User: The target is the MATH domain of Arabidopsis thaliana MATH domain and coiled-coil domain-containing protein At2g42470.

Target sequence: QTSFTFEIDNFLEKGDAISPIFISGGCEWFIRVWQIEDHLAVTLSVPNLESLRYGWERRTKYSFIVLNQSGRELERTFEVEGLFCTELLEWCHPKVMPTNKLQEVCLENNKLIIEVQV

Starting antibody Fv, numbered sequentially along each chain: VH: QVQLVESGGGVVRPGRSLRLSCAASGFTFSNYDMNWVRQAPGKGLEWVAYILKGQGFTYYRDSVKGRFTISRDDSKNTLYLQMNSLRTEDTAVYYCARDGFIRKKGTKYYQGMDVWGLGTTVTVSS VL: DIVMTQSPLSLSVTPGEPASISCRSSQSLDFENGPVFLDWYLQKPGHSPQLLIYLVSKRFSGVPDRFSGSGSGTEYTLKISRVEAEDVGVYYCMQKFNFRITFGQGTKLEIK

Backbone model:
């Protein structure tokens, strides 16, 4: 299991953000951090499909964590096991943090910090 | 005046290439995911390709994968569709469309494809 | 791909009367209690498509409240409480799942 930390400046103004590619388990990933309805949502996705062998599959455990500037955990999703394949390129946790709490976190430091454990 | 304007359509023989452009104005183009959607004569809507903002990751319907390339140039506020190895079944009006959002009380809410261009016609025939 | 099947394919309605269009998906769109990305679009004759409803039931800005959407699982419905002449056109449902977007085949609405 590997962790990746994505820091997003000025998230409330941006409204969503897409991470650079990161590597876990020999596989490339990216996340989208966005707002859907009344919650912060995070989606874990597979890029660069053309470089993957036919019939590829990944059964992966993942979770998302919202951190403050000092590294303290503010919210954590359940660890989920997801199957990723040609038909299932992404999995979303649609309710990582309520938007009213998100607004408080972002106004304090003008940053949103997401840790992805894959 | 939020606007999308497609161009580059035309009549070509099978196996040839065309490049479509979609010029965006009246909004910050770099903040939006973008789509190409097509409509064959007398037929319904068919999604073609999707490009995310930022890193510009791309996704395609299976029937065009390997032949079509969606791309964007945020400095020119322009979306592109490079269409290679064209087939008669690619004949359609091609629309560009943005994935929209709205802000309420500081929170950004996803909306569907809220702005569409007028379309540009591609005809692939012998 | 998820197949979206609309019913009916054609609908003729007397002005002032209600209309209902259904959209069935080949698999459930309810994804782990997350939002369902199901939209409705109207294409008026000679025009580009326009967004009516997003996220199953939310009306896009400027869409009259006589339009409503509902549904869950594999079954979704667009209702028009009182059809007006300006409502003529082809209605499409659309789903967005895993970067794979599919439209229904369309429902043509005409005035009697």
């Amino acid at each position: 299991q590997t962790s990746f930390t994505f820091e997003i400046d000025n998230f409330l103004e941006k409204g969503d953000a897409i991470s650079p590619i990161f590597i876990s388990g020999g596989c490339e990933w990216f996340i989208r951090v966005w707002q859907i309805e009344d919650h912060l949502a995070v989606t874990l996705s597979v890029p660069n499909l053309e470089s993957l062998r036919y019939g590829w599959e990944r059964r992966t455990k993942y979770s998302f964590i919202v951190l403050n500037q000092s590294g303290r955990e503010l919210e954590r999703t359940f660890e989920v096991e997801g199957l990723f394949c040609t038909e299932l390129l992404e999995w979303c946790h649609p309710k990582v943090m309520p938007t009213n709490k998100l607004q408080e976190v972002c106004l304090e430091n003008n940053k949103l910090i997401i840790e992805v454990q894959v | 005046q939020v606007q999308l304007v497609e161009s580059g359509g035309g009549v070509v023989r099978p196996g040839r290439s065309l490049r479509l452009s979609c010029a965006a104005s009246g909004f910050t183009f770099s903040n939006y995911d973008m789509n190409w959607v097509r409509q064959a004569p007398g037929k319904g809507l068919e999604w073609v390709a999707y490009i995310l903002k930022g890193q510009g990751f791309t996704y395609y319907r299976d029937s065009v994968k390997g032949r079509f390339t969606i791309s964007r140039d945020d400095s020119k506020n322009t979306l592109y569709l490079q269409m290679n190895s064209l087939r008669t079944e690619d004949t359609a009006v091609y629309y560009c469309a943005r994935d929209g959002f709205i802000r309420k009380k500081g929170t950004k809410y996803y909306q569907g494809m809220d702005v569409w261009g007028l379309g540009t016609t591609v005809t692939v025939s012998s | 791909d998820i197949v979206m099947t609309q019913s009916p394919l054609s609908l003729s309605v007397t002005p002032g009367e209600p209309a209902s269009i259904s959209c069935r998906s080949s698999q459930s769109l309810d994804f782990e209690n997350g939002p369902v990305f199901l939209d409705w679009y109207l294409q008026k004759p000679g025009h580009s498509p326009q967004l009516l409803i997003y996220l199953v039931s939310k009306r896009f800005s400027g869409v009259p409240d006589r339009f409503s959407g509902s549904g869950s699982g594999t079954e979704y419905t667009l209702k028009i409480s009182r059809v007006e002449a300006e409502d003529v056109g082809v209605y499409y449902c659309m789903q967005k799942f895993n970067f794979r977007i599919t439209f229904g085949q369309g429902t043509k609405l005409e005035i009697k």

None of these binders has been made or tested, so all structures and binding effects are predictions.

What does light-chain E32Q, in CDR-L1, do?

Advisor: It performs about the same as the starting design in silico. Both side chains rest against target W91, and glutamine adds a hydrogen bond to the backbone of target C92. Lost contacts from heavy-chain F57 and Y59 may offset that gain. The starting design remains the baseline.

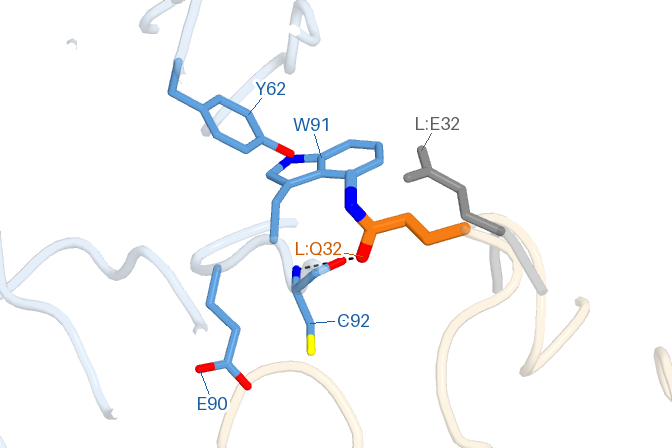
Light-chain E32Q, with the old side chain in gray, the new one in orange, and target Y62, E90, W91 and C92 in blue. In every panel, a dashed line is a polar contact in that particular model; the discussion ignores those that don't recur across predictions.

User: What about light-chain F31W, in the same loop?

Advisor: This mutant is expected to be a stronger binder. Phenylalanine lies against target W91, while tryptophan also reaches target E90 and C92, probably because its larger ring system covers more of that strand. Heavy-chain Y110 also gains contact with target W34. F31W joins the baseline.

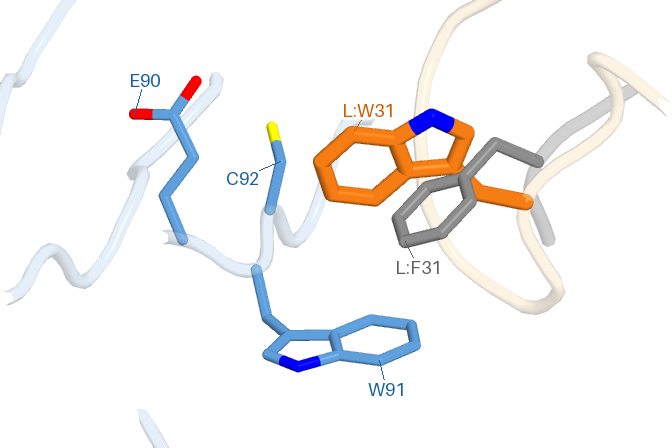
Light-chain F31W beside target E90, W91 and C92.

User: How does heavy-chain Q55N/T107R with light-chain N33Y fare?

Advisor: It underperforms by a wide margin in silico and is dropped. In the baseline, heavy-chain Q55 in CDR-H2 hydrogen-bonds to the backbone of target S19, heavy-chain T107 in CDR-H3 bonds to target L12 and Q35, and light-chain N33 grazes target C92 to P94. The mutant cannot be placed reliably on the target, so its contacts are unknown, and no single replacement can be blamed.

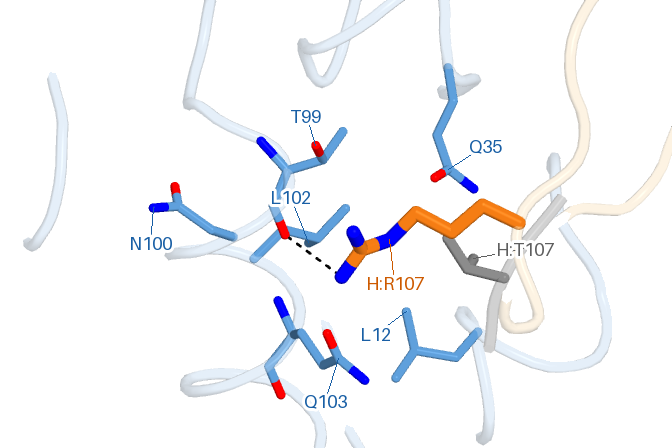
Heavy-chain T107R with target L12, Q35, T99 and Q103.

User: What does light-chain E32Q do now that W31 is beside it?

Advisor: It probably underperforms in silico, so E32 stays. The glutamate has no consistent contact here, and glutamine only skims target E90 to C92. Meanwhile, light-chain W31 loses target E90 and light-chain F37 loses target I36, which may account for the apparent decline.

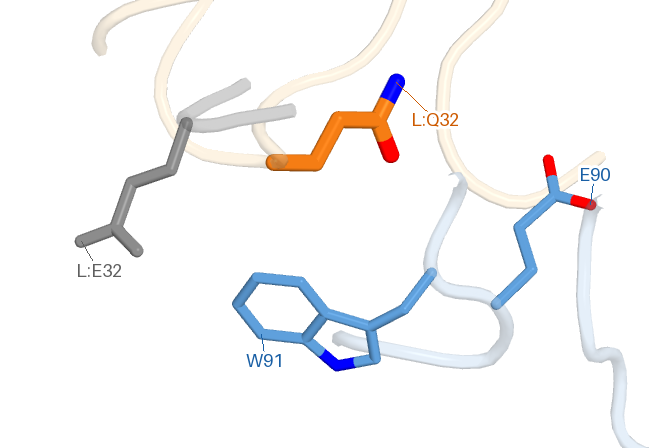
Light-chain E32Q near target E90 and W91, with the old binder superimposed on the new pose.

User: And light-chain P35M, further along CDR-L1?

Advisor: A weaker binder is expected, and the baseline keeps proline. Methionine retains contact with target I36 but trades target C92 for E37, while heavy-chain Y110 comes away from target W34. Proline restricts the backbone, so a long, flexible substitute may hold the loop less well.

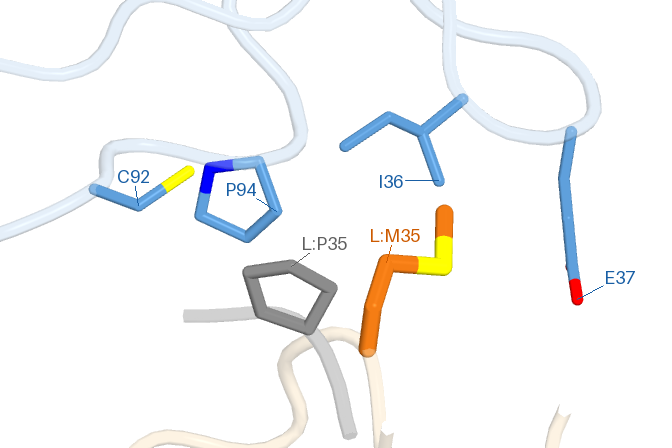
Light-chain P35M among target I36, E37, C92 and P94.

User: What happens with light-chain W31N?

Advisor: It underperforms the baseline in silico. Where tryptophan spreads across target E90, W91 and C92, asparagine only brushes W91. Together with the phenylalanine comparison, this suggests that the site rewards a broad aromatic surface. Tryptophan stays.

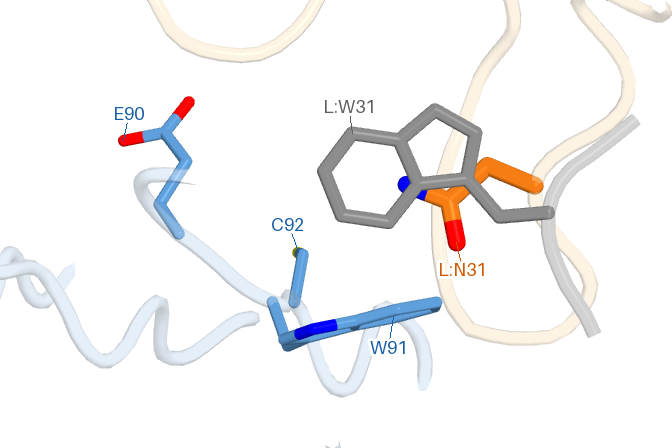
Light-chain W31N facing target E90, W91 and C92.

User: What about heavy-chain D33I, in CDR-H1?

Advisor: This is expected to be a far weaker binder and is not kept. Aspartate forms a salt bridge with target R32, which the nonpolar isoleucine cannot make. No dependable bound arrangement emerges for the mutant, but leaving that arginine without its charge partner is a likely cause.

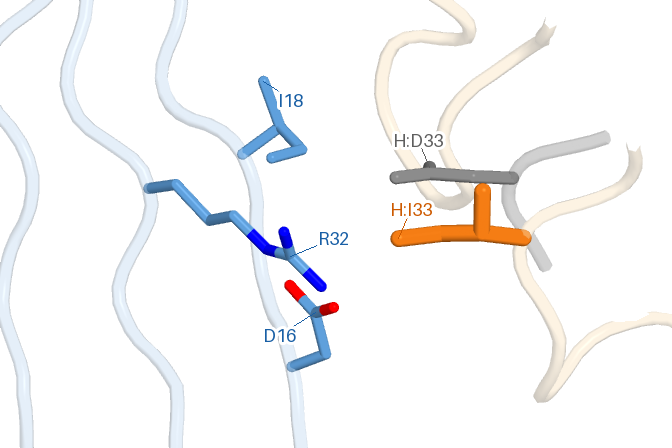
Heavy-chain D33I near target D16, I18 and R32.

User: How does light-chain N33I compare?

Advisor: It is probably a weaker binder by prediction, so the baseline holds. Asparagine lightly touches target C92 to P94, whereas isoleucine settles against target V80 and P94. That hydrophobic contact may come at a price, since light-chain W31 loses target E90 and light-chain L55 loses target I36.

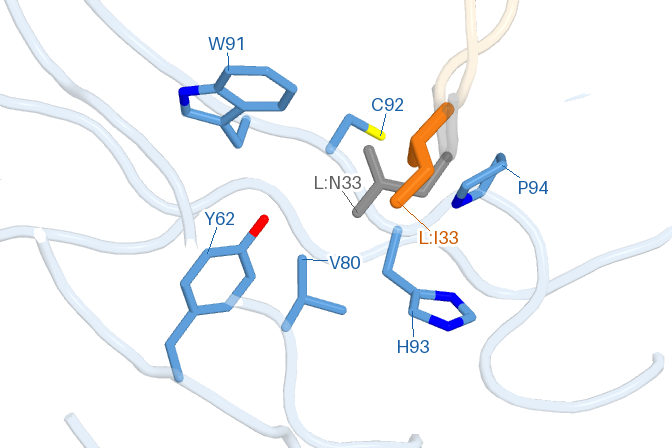
Light-chain N33I with target V80, C92, H93 and P94.

User: What comes of heavy-chain T107R with light-chain W31H/N98S?

Advisor: The combination underperforms in silico and is set aside. Heavy-chain R107 bonds to target T99 in place of L12 and Q35. Light-chain H31 has no lasting contact, while light-chain S98 in CDR-L3 preserves asparagine's bonds to the backbone of target L89 and E90. Losing tryptophan is a plausible cause given W31N, though this mutant does not isolate it.

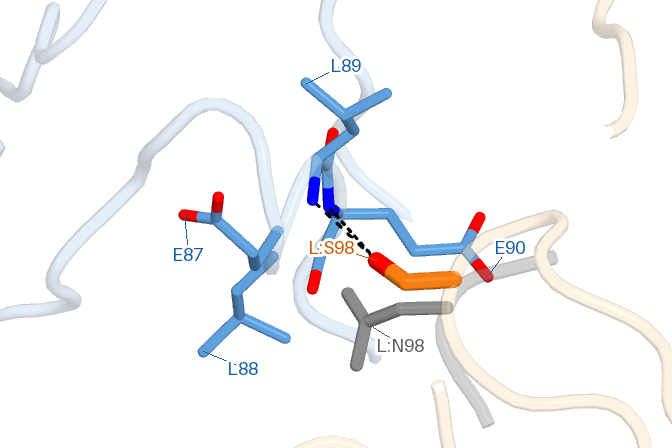
Light-chain N98S alongside target E87, L88, L89 and E90.

User: And heavy-chain K53I/Y109F with light-chain R100Q?

Advisor: A much weaker binder is expected, so none is carried forward. In CDR-H2, heavy-chain I53 still touches target D16 but lacks lysine's salt bridge and hydrogen bond. In CDR-H3, heavy-chain F109 keeps target E37 but loses Q35 and T99. In CDR-L3, light-chain Q100 gives up arginine's bond to the backbone of target T86. Any of these losses could contribute.

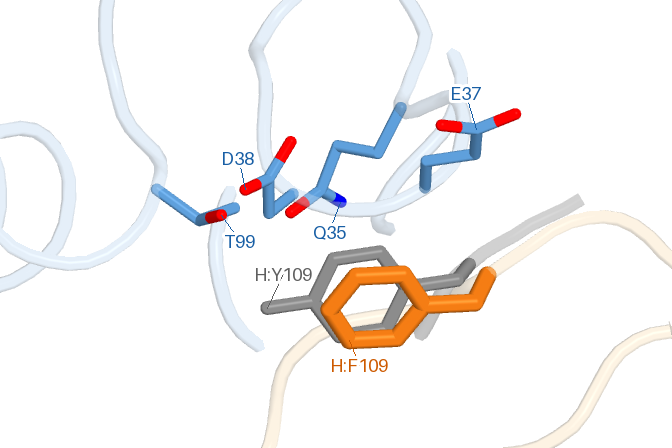
Heavy-chain Y109F with target Q35, E37, D38 and T99.

User: What about heavy-chain F57P with light-chain N33Y/N98S?

Advisor: In silico it underperforms badly, leaving the baseline unchanged. Heavy-chain F57 in CDR-H2 covers a hydrophobic patch of target I21, F30 and P47, of which proline reaches only F30. Light-chain Y33 meets target V80 and H93, but light-chain S98 this time loses the bonds to the target backbone. Reduced coverage and lost bonding may both matter.

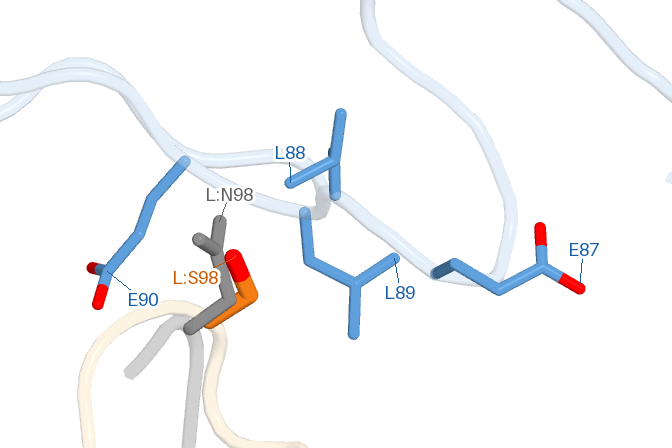
Light-chain N98S next to target E87 through E90.

User: How does heavy-chain T107S with light-chain E32Q/F99S do?

Advisor: It outperforms in silico and becomes the baseline. Heavy-chain S107 keeps a hydrogen bond to target Q35 and bonds to target Q103 instead of L12. Light-chain Q32 gains contact with target W91, while light-chain S99 in CDR-L3 hardly reaches target E90, where phenylalanine sat. The credit cannot be assigned, and E32Q alone shows no benefit in either earlier mutant.

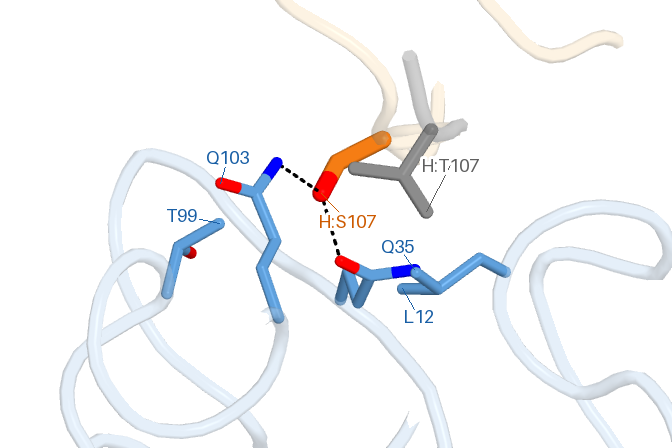
Heavy-chain T107S among target L12, Q35, T99 and Q103.

User: What does light-chain F60A, in CDR-L2, do?

Advisor: The mutant is expected to be a stronger binder, and A60 enters the baseline. Neither residue touches the target consistently. Elsewhere, heavy-chain F101 gains contact with target G15, but the contacts do not really explain the improvement.

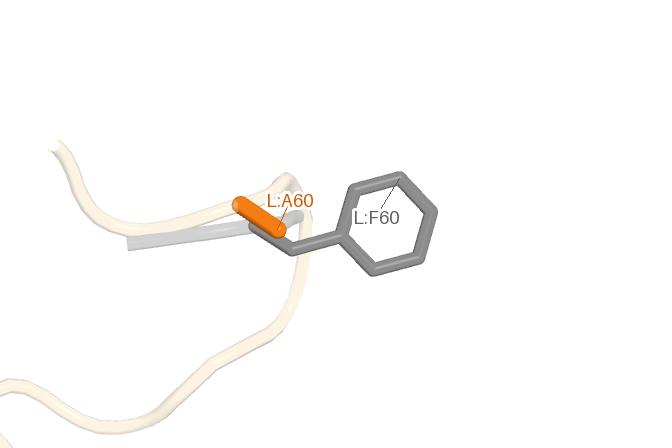
Light-chain F60A, with no target residue close enough to draw.

User: And heavy-chain K53V with light-chain G34Y/L55H?

Advisor: This one underperforms greatly in silico and is discarded. Heavy-chain V53 keeps target I18 but loses the salt bridge and hydrogen bond to target D16. Light-chain Y34 bonds to target E90, whereas glycine only grazes target P94, and light-chain H55 lacks leucine's contact with target I36. Both mutants lacking heavy-chain K53 fare very poorly, suggesting that its charge matters, although each carries other replacements.

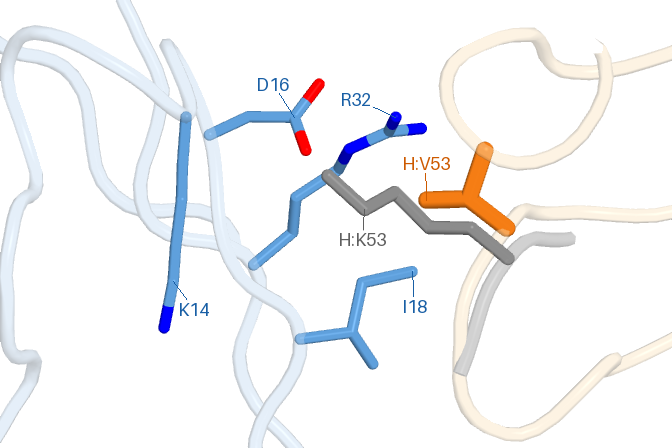
Heavy-chain K53V near target K14, D16, I18 and R32.

User: What happens with light-chain N98A?

Advisor: It is expected to be a slightly weaker binder, so asparagine stays. In this baseline, N98 hydrogen-bonds along the backbone of target T86 to L89, whereas alanine merely rests on target L88. Light-chain S99 picks up contacts with target L89 and E90, which may soften the loss.

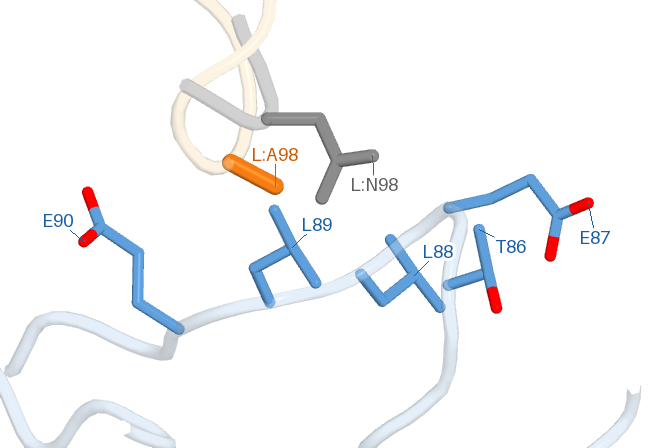
Light-chain N98A beside target T86 through E90.

User: How about heavy-chain R103K/K105G with light-chain Q32E?

Advisor: The mutant underperforms in silico and is not adopted. In CDR-H3, heavy-chain K103 loses arginine's salt bridge with target E13 despite keeping the charge. Heavy-chain G105 preserves the bond to target Q103, which uses the binder's backbone. Light-chain E32 loses target W91. The contacts thus point toward R103K or Q32E without separating them.

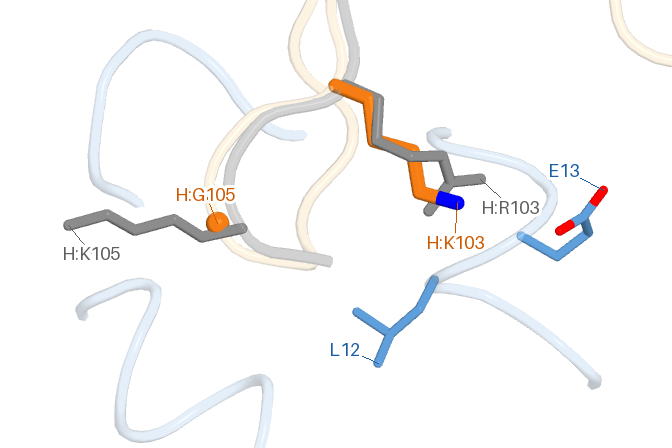
Heavy-chain R103K/K105G with target L12 and E13.

User: What does heavy-chain G106I, in CDR-H3, do?

Advisor: Predicted binding is essentially unchanged, and so is the baseline. Glycine is only just in reach of target L12 and Q103, while isoleucine presses against both and against target L107. However, heavy-chain K105 loses its backbone bond to target Q103 and other loop contacts slip, perhaps cancelling the gain.

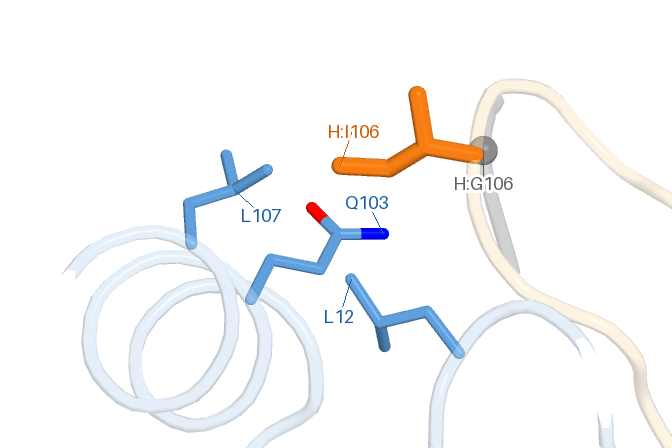
Heavy-chain G106I near target L12, Q103 and L107.

User: And heavy-chain F57I/K105Q/Y110V?

Advisor: It roughly matches the baseline in silico and is not carried forward. Heavy-chain I57 holds target I21 and F30 but not P47. Heavy-chain Q105 loses the bond to target Q103, and heavy-chain V110 loses target W34 and Q35. The binder also shifts, bringing heavy-chain F101 onto target R32, so new contacts may compensate.

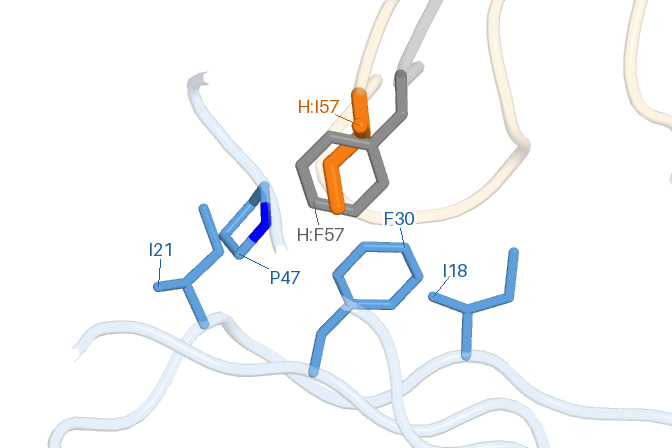
Heavy-chain F57I with target I18, I21, F30 and P47.

User: What about light-chain P35V?

Advisor: It is expected to bind about as well as the baseline, which keeps proline. Valine retains target P94 but loses I36 and C92, while light-chain W31 takes up target C92. Compared with methionine, a compact, branched side chain may suit this loop better, though the baselines differ.

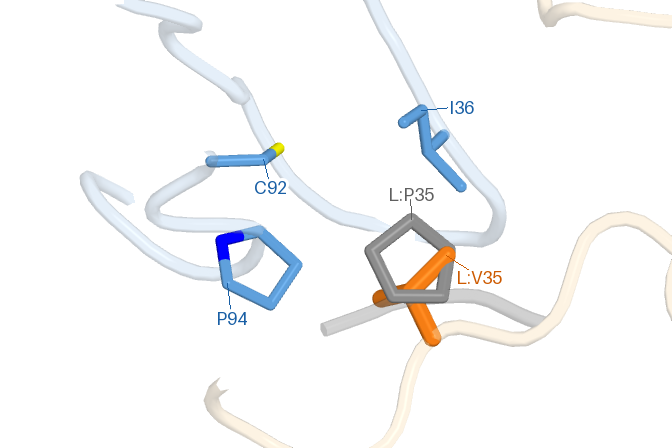
Light-chain P35V beside target I36, C92 and P94.

User: Which design is best overall?

Advisor: The best carries heavy-chain T107S and light-chain F31W/E32Q/F60A/F99S. It is expected to be a far stronger binder than the starting design, and its interface is predicted with confidence.

Final sequence: VH: QVQLVESGGGVVRPGRSLRLSCAASGFTFSNYDMNWVRQAPGKGLEWVAYILKGQGFTYYRDSVKGRFTISRDDSKNTLYLQMNSLRTEDTAVYYCARDGFIRKKGSKYYQGMDVWGLGTTVTVSS VL: DIVMTQSPLSLSVTPGEPASISCRSSQSLDWQNGPVFLDWYLQKPGHSPQLLIYLVSKRASGVPDRFSGSGSGTEYTLKISRVEAEDVGVYYCMQKFNSRITFGQGTKLEIK

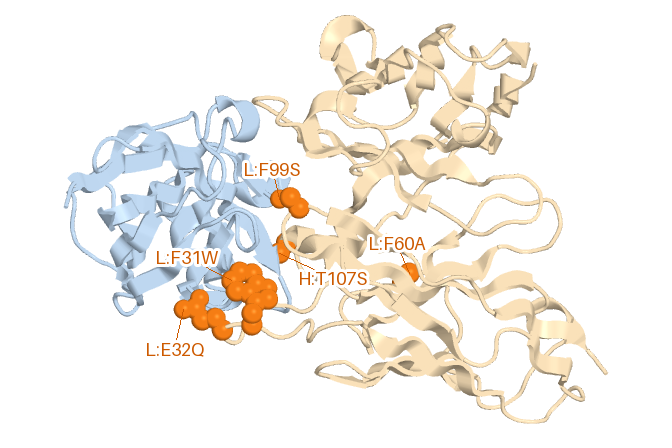
The whole final complex, with the target in pale blue, the binder in pale orange and side chains that differ from the start as orange spheres.

User: What does this target want from a binder?

Advisor: On the heavy-chain side, the predictions favor complementary charges. The clearest case is aspartate at position 33 opposite target R32. Heavy-chain K53 against target D16 and heavy-chain R103 against target E13 have support only from combined replacements. Heavy-chain position 57 appears to suit a sizeable hydrophobic residue over target I21 and F30, and heavy-chain position 107 a small hydroxyl-bearing one near target Q35.

On the light-chain side, they favor a large aromatic at position 31 against target W91, proline or valine at light-chain position 35, and, more mildly, light-chain N98 bonding to the target backbone around L88. Light-chain A60 is preferred to phenylalanine for no evident contact reason, while light-chain Q32 and S99 are favored only as a set with heavy-chain S107.

The predictions argue against making heavy-chain D33 or K53 hydrophobic, shrinking light-chain W31, or putting a long, flexible side chain at light-chain position 35. Adding bulk at lightly touching sites, such as light-chain N33 or heavy-chain G106, brings no predicted benefit, possibly because the new contacts displace existing ones.